The starting design was an antibody Fv directed against a Spo0A-like sporulation initiation factor from Longibaculum muris. All structures and binding effects described here were computed, and none has been tested experimentally.

Target sequence: MFNIRKQCVINSIKEIAKREGMTVAEVQEHFRGVIEEVRTSDDPEQQAMYCKLFGRKTPTPEEFIYVLSKQTGKVRF

Starting design: VH: QVQLQQSGPELEKPGASVKISCKASGYSFSSLAINWVKQSHGKSLEWIGLIDPLLGETSYNQKFRGKATLTVDKSSSTAYMDLLSLTSEDSAVYFCARSGVLSTLMGYWGSGTPVTVSS VL: DIELTQSPAIMSASPGEKVTMTCSASSSVDNIHWYQQKSGTSPKRWIYDTSKLLSGVPGRFSGSGSGNSYSLTISSVEAEDDATYYCQQASDSLFTFGSGTKVEIK

A model of the two together, with the target as the first chain:
Amino acid sequence: MFNIRKQCVINSIKEIAKREGMTVAEVQEHFRGVIEEVRTSDDPEQQAMYCKLFGRKTPTPEEFIYVLSKQTGKVRF
Amino acid sequence: QVQLQQSGPELEKPGASVKISCKASGYSFSSLAINWVKQSHGKSLEWIGLIDPLLGETSYNQKFRGKATLTVDKSSSTAYMDLLSLTSEDSAVYFCARSGVLSTLMGYWGSGTPVTVSS
Amino acid sequence: DIELTQSPAIMSASPGEKVTMTCSASSSVDNIHWYQQKSGTSPKRWIYDTSKLLSGVPGRFSGSGSGNSYSLTISSVEAEDDATYYCQQASDSLFTFGSGTKVEIK
Repeated sequence: MFNIRKQCVINSIKEIAKREGMTVAEVQEHFRGVIEEVRTSDDPEQQAMYCKLFGRKTPTPEEFIYVLSKQTGKVRF
Repeated sequence: QVQLQQSGPELEKPGASVKISCKASGYSFSSLAINWVKQSHGKSLEWIGLIDPLLGETSYNQKFRGKATLTVDKSSSTAYMDLLSLTSEDSAVYFCARSGVLSTLMGYWGSGTPVTVSS
Repeated sequence: DIELTQSPAIMSASPGEKVTMTCSASSSVDNIHWYQQKSGTSPKRWIYDTSKLLSGVPGRFSGSGSGNSYSLTISSVEAEDDATYYCQQASDSLFTFGSGTKVEIK
């Protein structure tokens, strides 16, 4: 389900890298750290939502950003 | 261990501006949204807005547009709130509070920054 | 904007009494969180998703409700429950807090 949005997510990582003065690989590594912290969070609402969206899997940085962008109208934004 | 360390009390005159800081520690870069909450007279809580360092986006309560500006310095893991054109109605305690990027629960709160605007 | 109105604004109770406070929403919401704030301190997460207790919250606390009407109940109050309790909702990209219920233990 990421076909159409895959290029938009890749562009978002590149734009973040440019804005922050980082390589794409460095941005991806920072997102892996974010994902691990979210995955192991002691926030039970976050844990329930993580399980709903990703189950037991660890998403790639690109998958995580895509899913996060779809949540903006409901929970946080 | 997550901690939110806020800057100390402020005493200002009407018409001035103030910048409040909230330094986060014990978590990775860009993993959390920082919310700001106003508490007037030790009772009512008002959500001011949030900043999401992960995607660089802000969201504001319309009541505080033009009053508050939220920014972040990712290199120091510090969130800031600027309050502009202070009046006595801005006298309050201001909290930062973090929420997970997938959550609406404000799980951890700073100790609060008192702002007093002298008339 | 959704408004959350808490009742009563202030209540007194003796140790061992059952207390119930309400949180009424101006429009239907999916769920409510509750926070406890003791005098001179920051709010603390207390109940999430209407009825689920955070770790370390005593079992005498419970939450219930749906739609426009929610409540927090303390089955047998203790002196340490002297605090102000706030409900919170998040919808339409806006977080709203209730007006608060202050519980004073005699």

Residues are numbered sequentially along each chain. H: and L: mark the heavy and light chains, and target residues carry no prefix.

CDR-H3 formed the center of the starting interface. H:L102 lay against V38, Q46, M49, Y50 and L68, while the backbone of H:V101 and H:L102 hydrogen-bonded to Q46. H:S103, H:T104 and H:L105 bonded to E45, and H:S28 and H:S31 in CDR-H1 to E37. On the light chain, L:Y48 covered P44 and E45, and L:R45 formed a salt bridge with D42. Each variant was built on, and compared with, the best design so far, termed the template.

## Variant 1

H:S31G/H:D52L was predicted to leave the stability of the complex essentially unchanged, and was not retained. Glycine removed the CDR-H1 serine's hydrogen bond to E37 and its packing against V34. In CDR-H2, aspartate had only grazed F77, and leucine only grazed V75. The pose shifted, which may have offset the lost contacts.

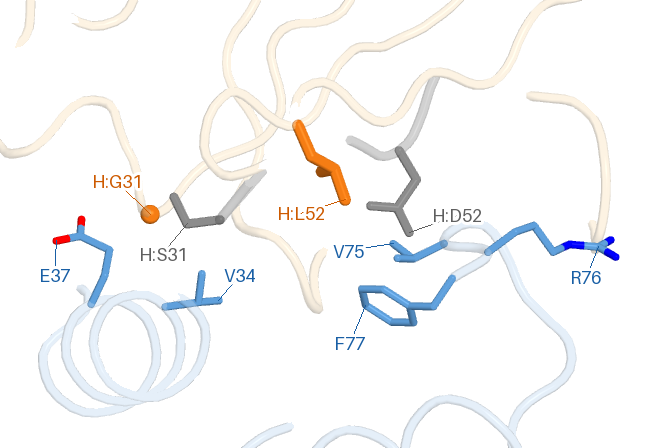
H:S31G/H:D52L near V34, E37, V75 and F77, with old side chains in gray, new ones in orange and target residues in blue. Throughout, dashed lines are the polar contacts of just the one model drawn; only those that persist from model to model count as bonds in the text.

## Variant 2

H:F29D/L:Y48Q was predicted to destabilize the complex and was discarded. No reliable pose emerged. Glutamine removed the framework aromatic ring that had covered P44 and E45. H:F29 had no consistent target contact, but phenylalanine here commonly anchors CDR-H1, so a charged replacement may have disturbed the loop. Either change could have been responsible.

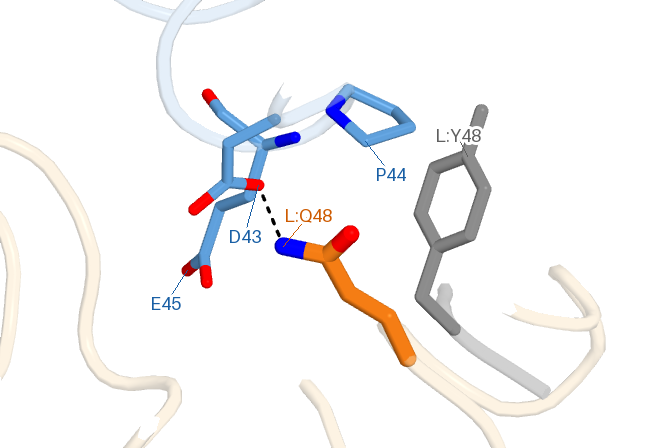
L:Y48Q beside D43, P44 and E45.

## Variant 3

The single change H:L105S was predicted to stabilize the complex, and this variant became the template. The CDR-H3 leucine had bonded to E45 only through its backbone. Serine kept that bond and added one from its hydroxyl, a plausible advantage beside a carboxylate. The pose also shifted: L:R45 gained salt bridges to D43 and E45, H:S103 lost its hydrogen bonds to them, and L:D49 came close to the like-charged E45.

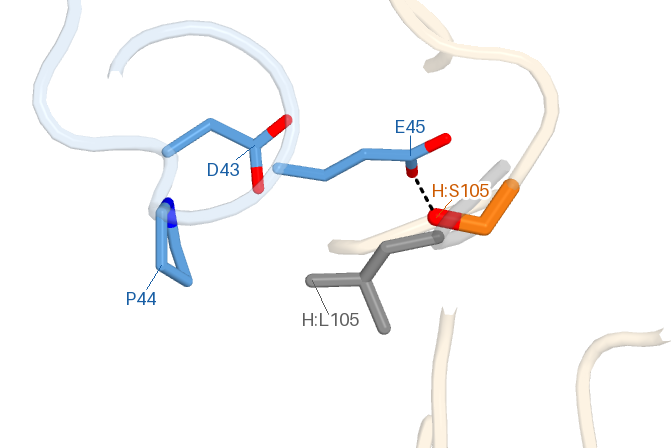
H:L105S beside D43, P44 and E45.

## Variant 4

Combining H:L32Y/H:V101I/H:S103G/L:S93A gave a further predicted stabilization, and all four changes were carried forward. In CDR-H1, tyrosine reached S41 with a hydrogen bond, whereas leucine had merely brushed Q46. Isoleucine at H:101 kept the backbone bond to Q46 and the packing against F64 and L68, exchanging V34 for V38. Glycine at H:103 gave up most of the contact with E45, and L:A93 lost a faint one with K74. The new tyrosine bond may have helped, but its contribution was not isolated.

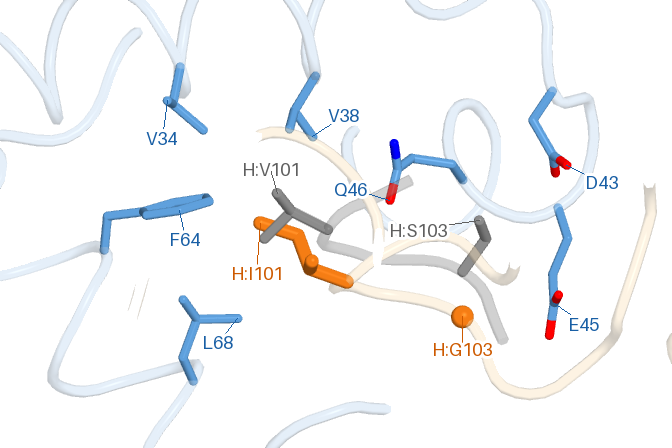
H:V101I/H:S103G among V34, V38, E45, Q46, F64 and L68.

## Variant 5

For H:Y32R/H:G100T/H:S105G/L:D30N, the prediction was a large destabilization, and the template was kept. The variant could not be placed on the target with confidence. It lacked both the tyrosine that bonded to S41 and the hydroxyl that bonded to E45, and threonine may have crowded CDR-H3 where glycine had lain near Q46. L:D30 had been away from the interface.

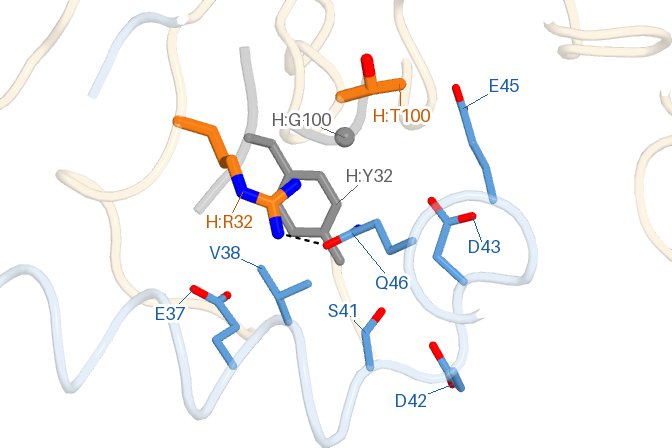
H:Y32R/H:G100T near E37, S41, D42 and Q46.

## Variant 6

H:S31A/H:I101L was predicted to stabilize the complex and supplied the next template. Serine at H:31 had by now only marginal contacts, whereas alanine rested against E37 and made a backbone hydrogen bond to Q46. Leucine at H:101 retained Q46 and F64 but withdrew from V38 and L68. H:L54 and H:L102 also gained contact with F64, and H:Y32 bonded to D42, suggesting a better fit across the heavy-chain loops.

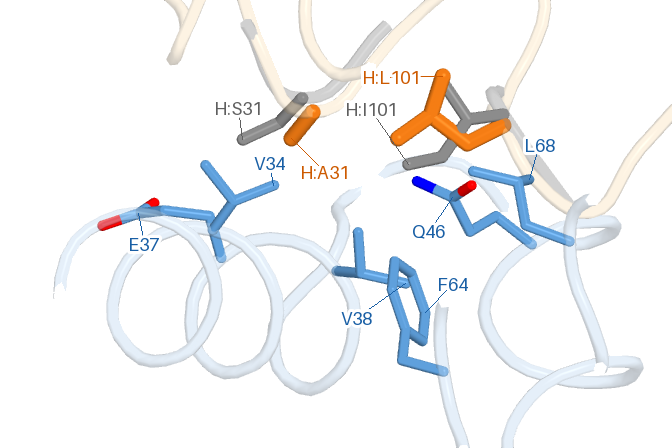
H:S31A/H:I101L among V34, E37, V38, Q46, F64 and L68.

## Variant 7

L:N31S had no appreciable predicted effect and was not adopted. Neither side chain at this CDR-L1 position engaged the target. The H:A31 contact with E37 and the H:Y32 bond to D42 disappeared, as did the close approach of L:D49 to E45, so these interactions were either minor or mutually offsetting.

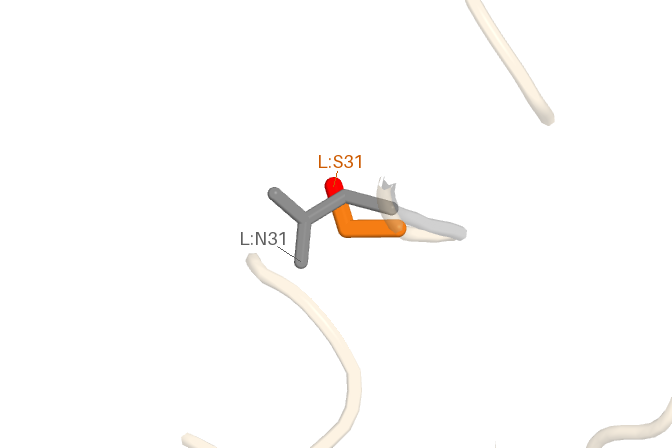
L:N31S, with no target residue close enough to be drawn.

## Variant 8

With H:L101I/L:D92G, predicted stability stayed about level, and the template stood. Isoleucine preserved the backbone bond to Q46 but lost the packing against F64, while glycine brought CDR-L3 into faint contact with T72. H:101 thus appeared to accept either isomer, hinting that the alanine had mattered more than the leucine in variant 6.

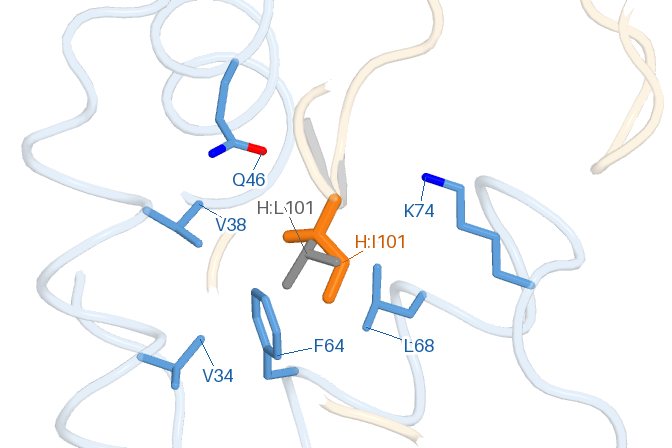
H:L101I near V34, V38, Q46, F64 and L68.

## Variant 9

Destabilization was predicted for H:S30T/H:A31G/H:L101V/H:G103S, which was set aside. Threonine at H:30, like serine, hardly reached the target. Glycine at H:31 lost the bond to Q46 and most contact with E37. Valine at H:101 added packing against V38 and L68, and serine at H:103 against E45 and Q46. However, the pose shifted, parting H:Y32 from D42, H:L54 from F64 and H:L55 from R19. These losses apparently outweighed the gains, which included a salt bridge between H:E57 and R19.

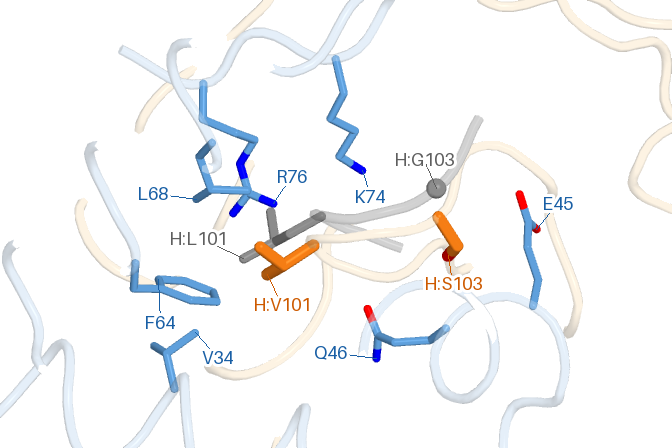
H:L101V/H:G103S near V34, E45, Q46, F64 and L68.

## Variant 10

H:Y32L/H:L54F was predicted to destabilize the complex and was not kept. Leucine at H:32 could not replace the tyrosine's hydrogen bonds to S41 and D42. In CDR-H2, H:L54 had fitted against F31, V34 and F64, whereas the bulkier phenylalanine lay against I16, M22, H30 and F31 in a shifted pose. H:A31 also lost its bond to Q46. The missing hydroxyl, the added bulk or both may have been costly.

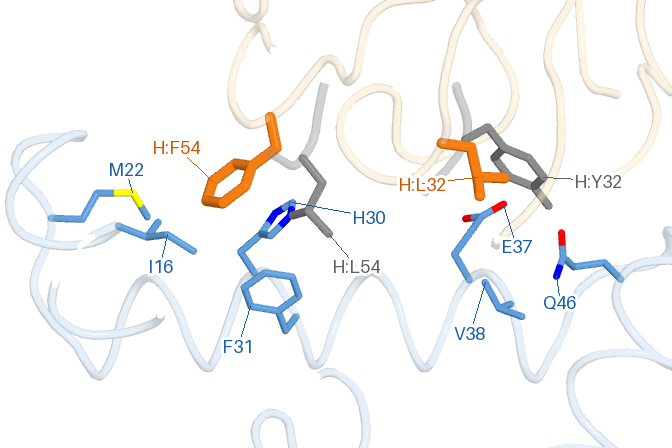
H:Y32L/H:L54F near I16, M22, H30, F31 and E37, with the old binder superimposed on the new pose.

## Variant 11

H:L102V/L:A93L was predicted neither to stabilize nor to destabilize the complex, leaving the template in place. The shorter valine lost V38 and Y50 but packed against Q46 and kept M49, L53, F64 and the backbone bond. In CDR-L3, leucine extended the contact with T72 to Q71. Valine may have been sufficient, or the light-chain gain may have masked a small loss.

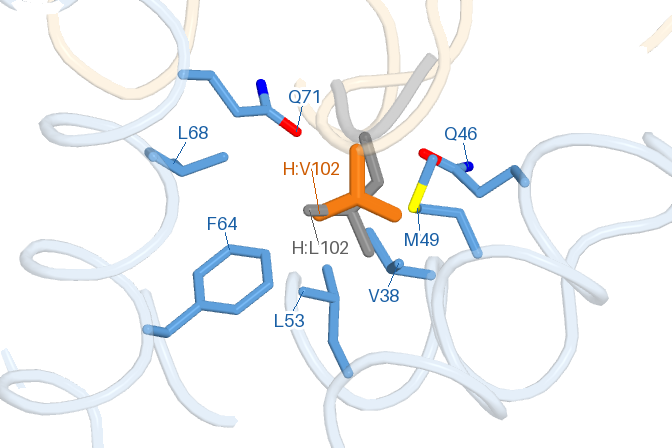
H:L102V among V38, Q46, M49, L53 and F64.

## Variant 12

On its own, L:D92G was predicted to be neutral and was not retained. Neither residue held a lasting contact with the target, suggesting that this CDR-L3 charge contributed little.

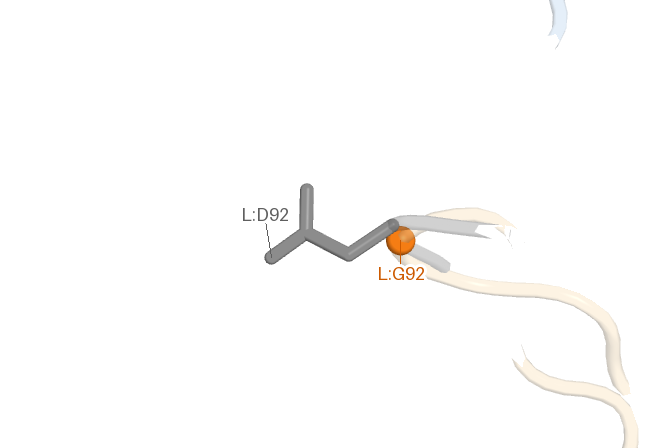
L:D92G, with no target residue within drawing range.

## Variant 13

H:M106L left the predicted stability much as it was, and methionine was kept. Although in CDR-H3, this position did not engage the target with either side chain, and the conservative exchange presumably preserved the loop's support.

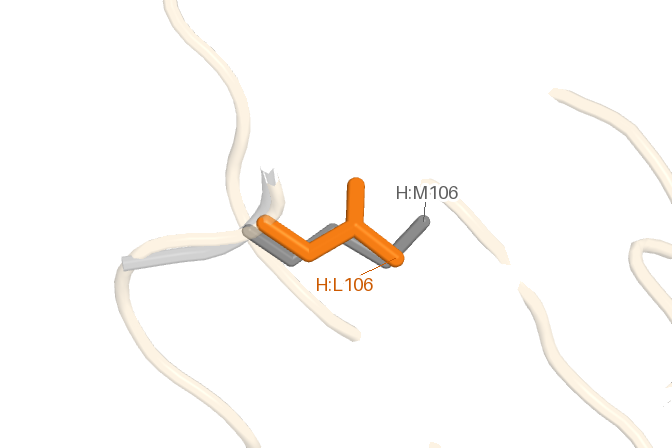
H:M106L, with no target residue near enough to show.

## Variant 14

No meaningful shift in stability was predicted for L:D30S, so the template remained. Aspartate and serine in CDR-L1 both stayed clear of the target, probably too distant for the lost charge to matter.

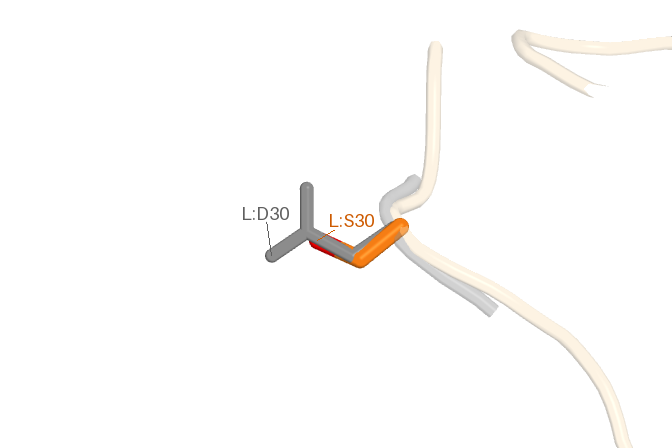
L:D30S, without any target residue close enough to display.

## Variant 15

H:Y32T/H:S59R/H:S105D/H:G107L was predicted to destabilize the complex severely and was discarded. Its binding mode could not be resolved. Threonine was probably too short to bond to S41 and D42 as tyrosine had, and aspartate at H:105 would have faced the negative charge of E45. Arginine replaced a serine near the like-charged K74, and leucine added bulk where glycine had skirted D43. None of these possible causes was isolated.

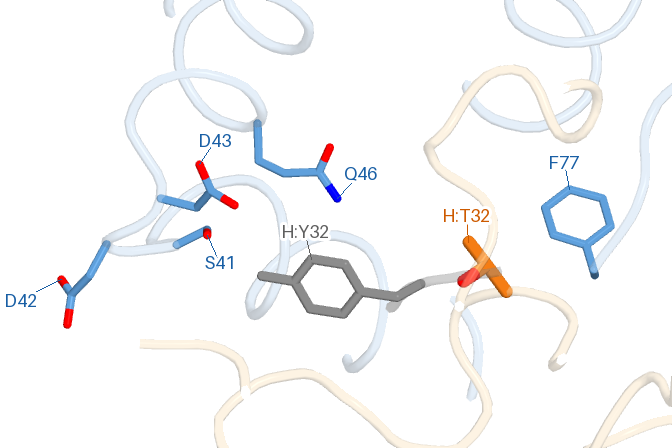
H:Y32T near S41, D42, D43 and Q46.

## Final design and target preferences

Variant 6 was the best design overall. It carried H:S31A/H:L32Y/H:V101L/H:S103G/H:L105S/L:S93A and was predicted to form a far more stable complex than the starting design, with moderate confidence in the modeled interface.

Final design: VH: QVQLQQSGPELEKPGASVKISCKASGYSFSAYAINWVKQSHGKSLEWIGLIDPLLGETSYNQKFRGKATLTVDKSSSTAYMDLLSLTSEDSAVYFCARSGLLGTSMGYWGSGTPVTVSS VL: DIELTQSPAIMSASPGEKVTMTCSASSSVDNIHWYQQKSGTSPKRWIYDTSKLLSGVPGRFSGSGSGNSYSLTISSVEAEDDATYYCQQASDALFTFGSGTKVEIK

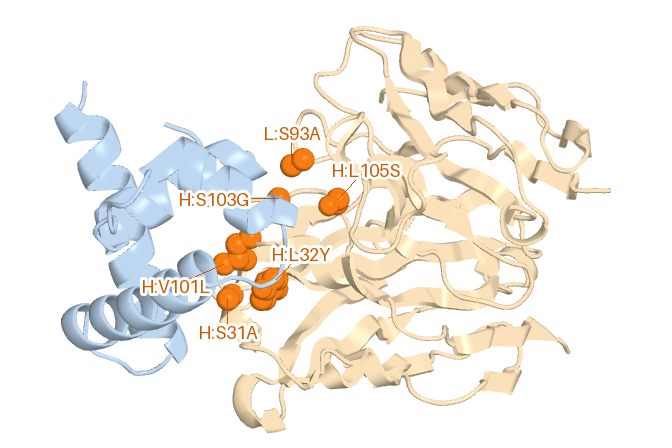
The final complex, with the target in pale blue, the binder in pale orange and side chains that differ from the start as orange spheres.

The predictions favored aliphatic side chains over the target's hydrophobic face. H:L101 and H:L102 together covered V38, M49, Y50, L53 and F64 while bonding to Q46 through their backbones, with isoleucine at H:101 and valine at H:102 apparently tolerated. H:L54 and H:L55 extended this coverage to F31, V34, I65 and L68, and a small alanine at H:31 fitted against E37.

Along the polar stretch from S41 to E45, the predictions favored hydrogen-bond donors and positive charges: hydroxyls at H:104 and H:105 for E45, tyrosine at H:32 for S41 and D42, and H:R98 and L:R45 for D42 and D43. Serine at H:105 was the only change predicted to stabilize the complex by itself.

The models argued against replacing H:Y32 or L:Y48, putting glycine or aspartate at H:105, enlarging H:L54, and filling the glycine positions H:100 and H:107, although each was examined only alongside other changes. Changes at L:30, L:31, L:92 and H:106, away from the target, offered no predicted benefit.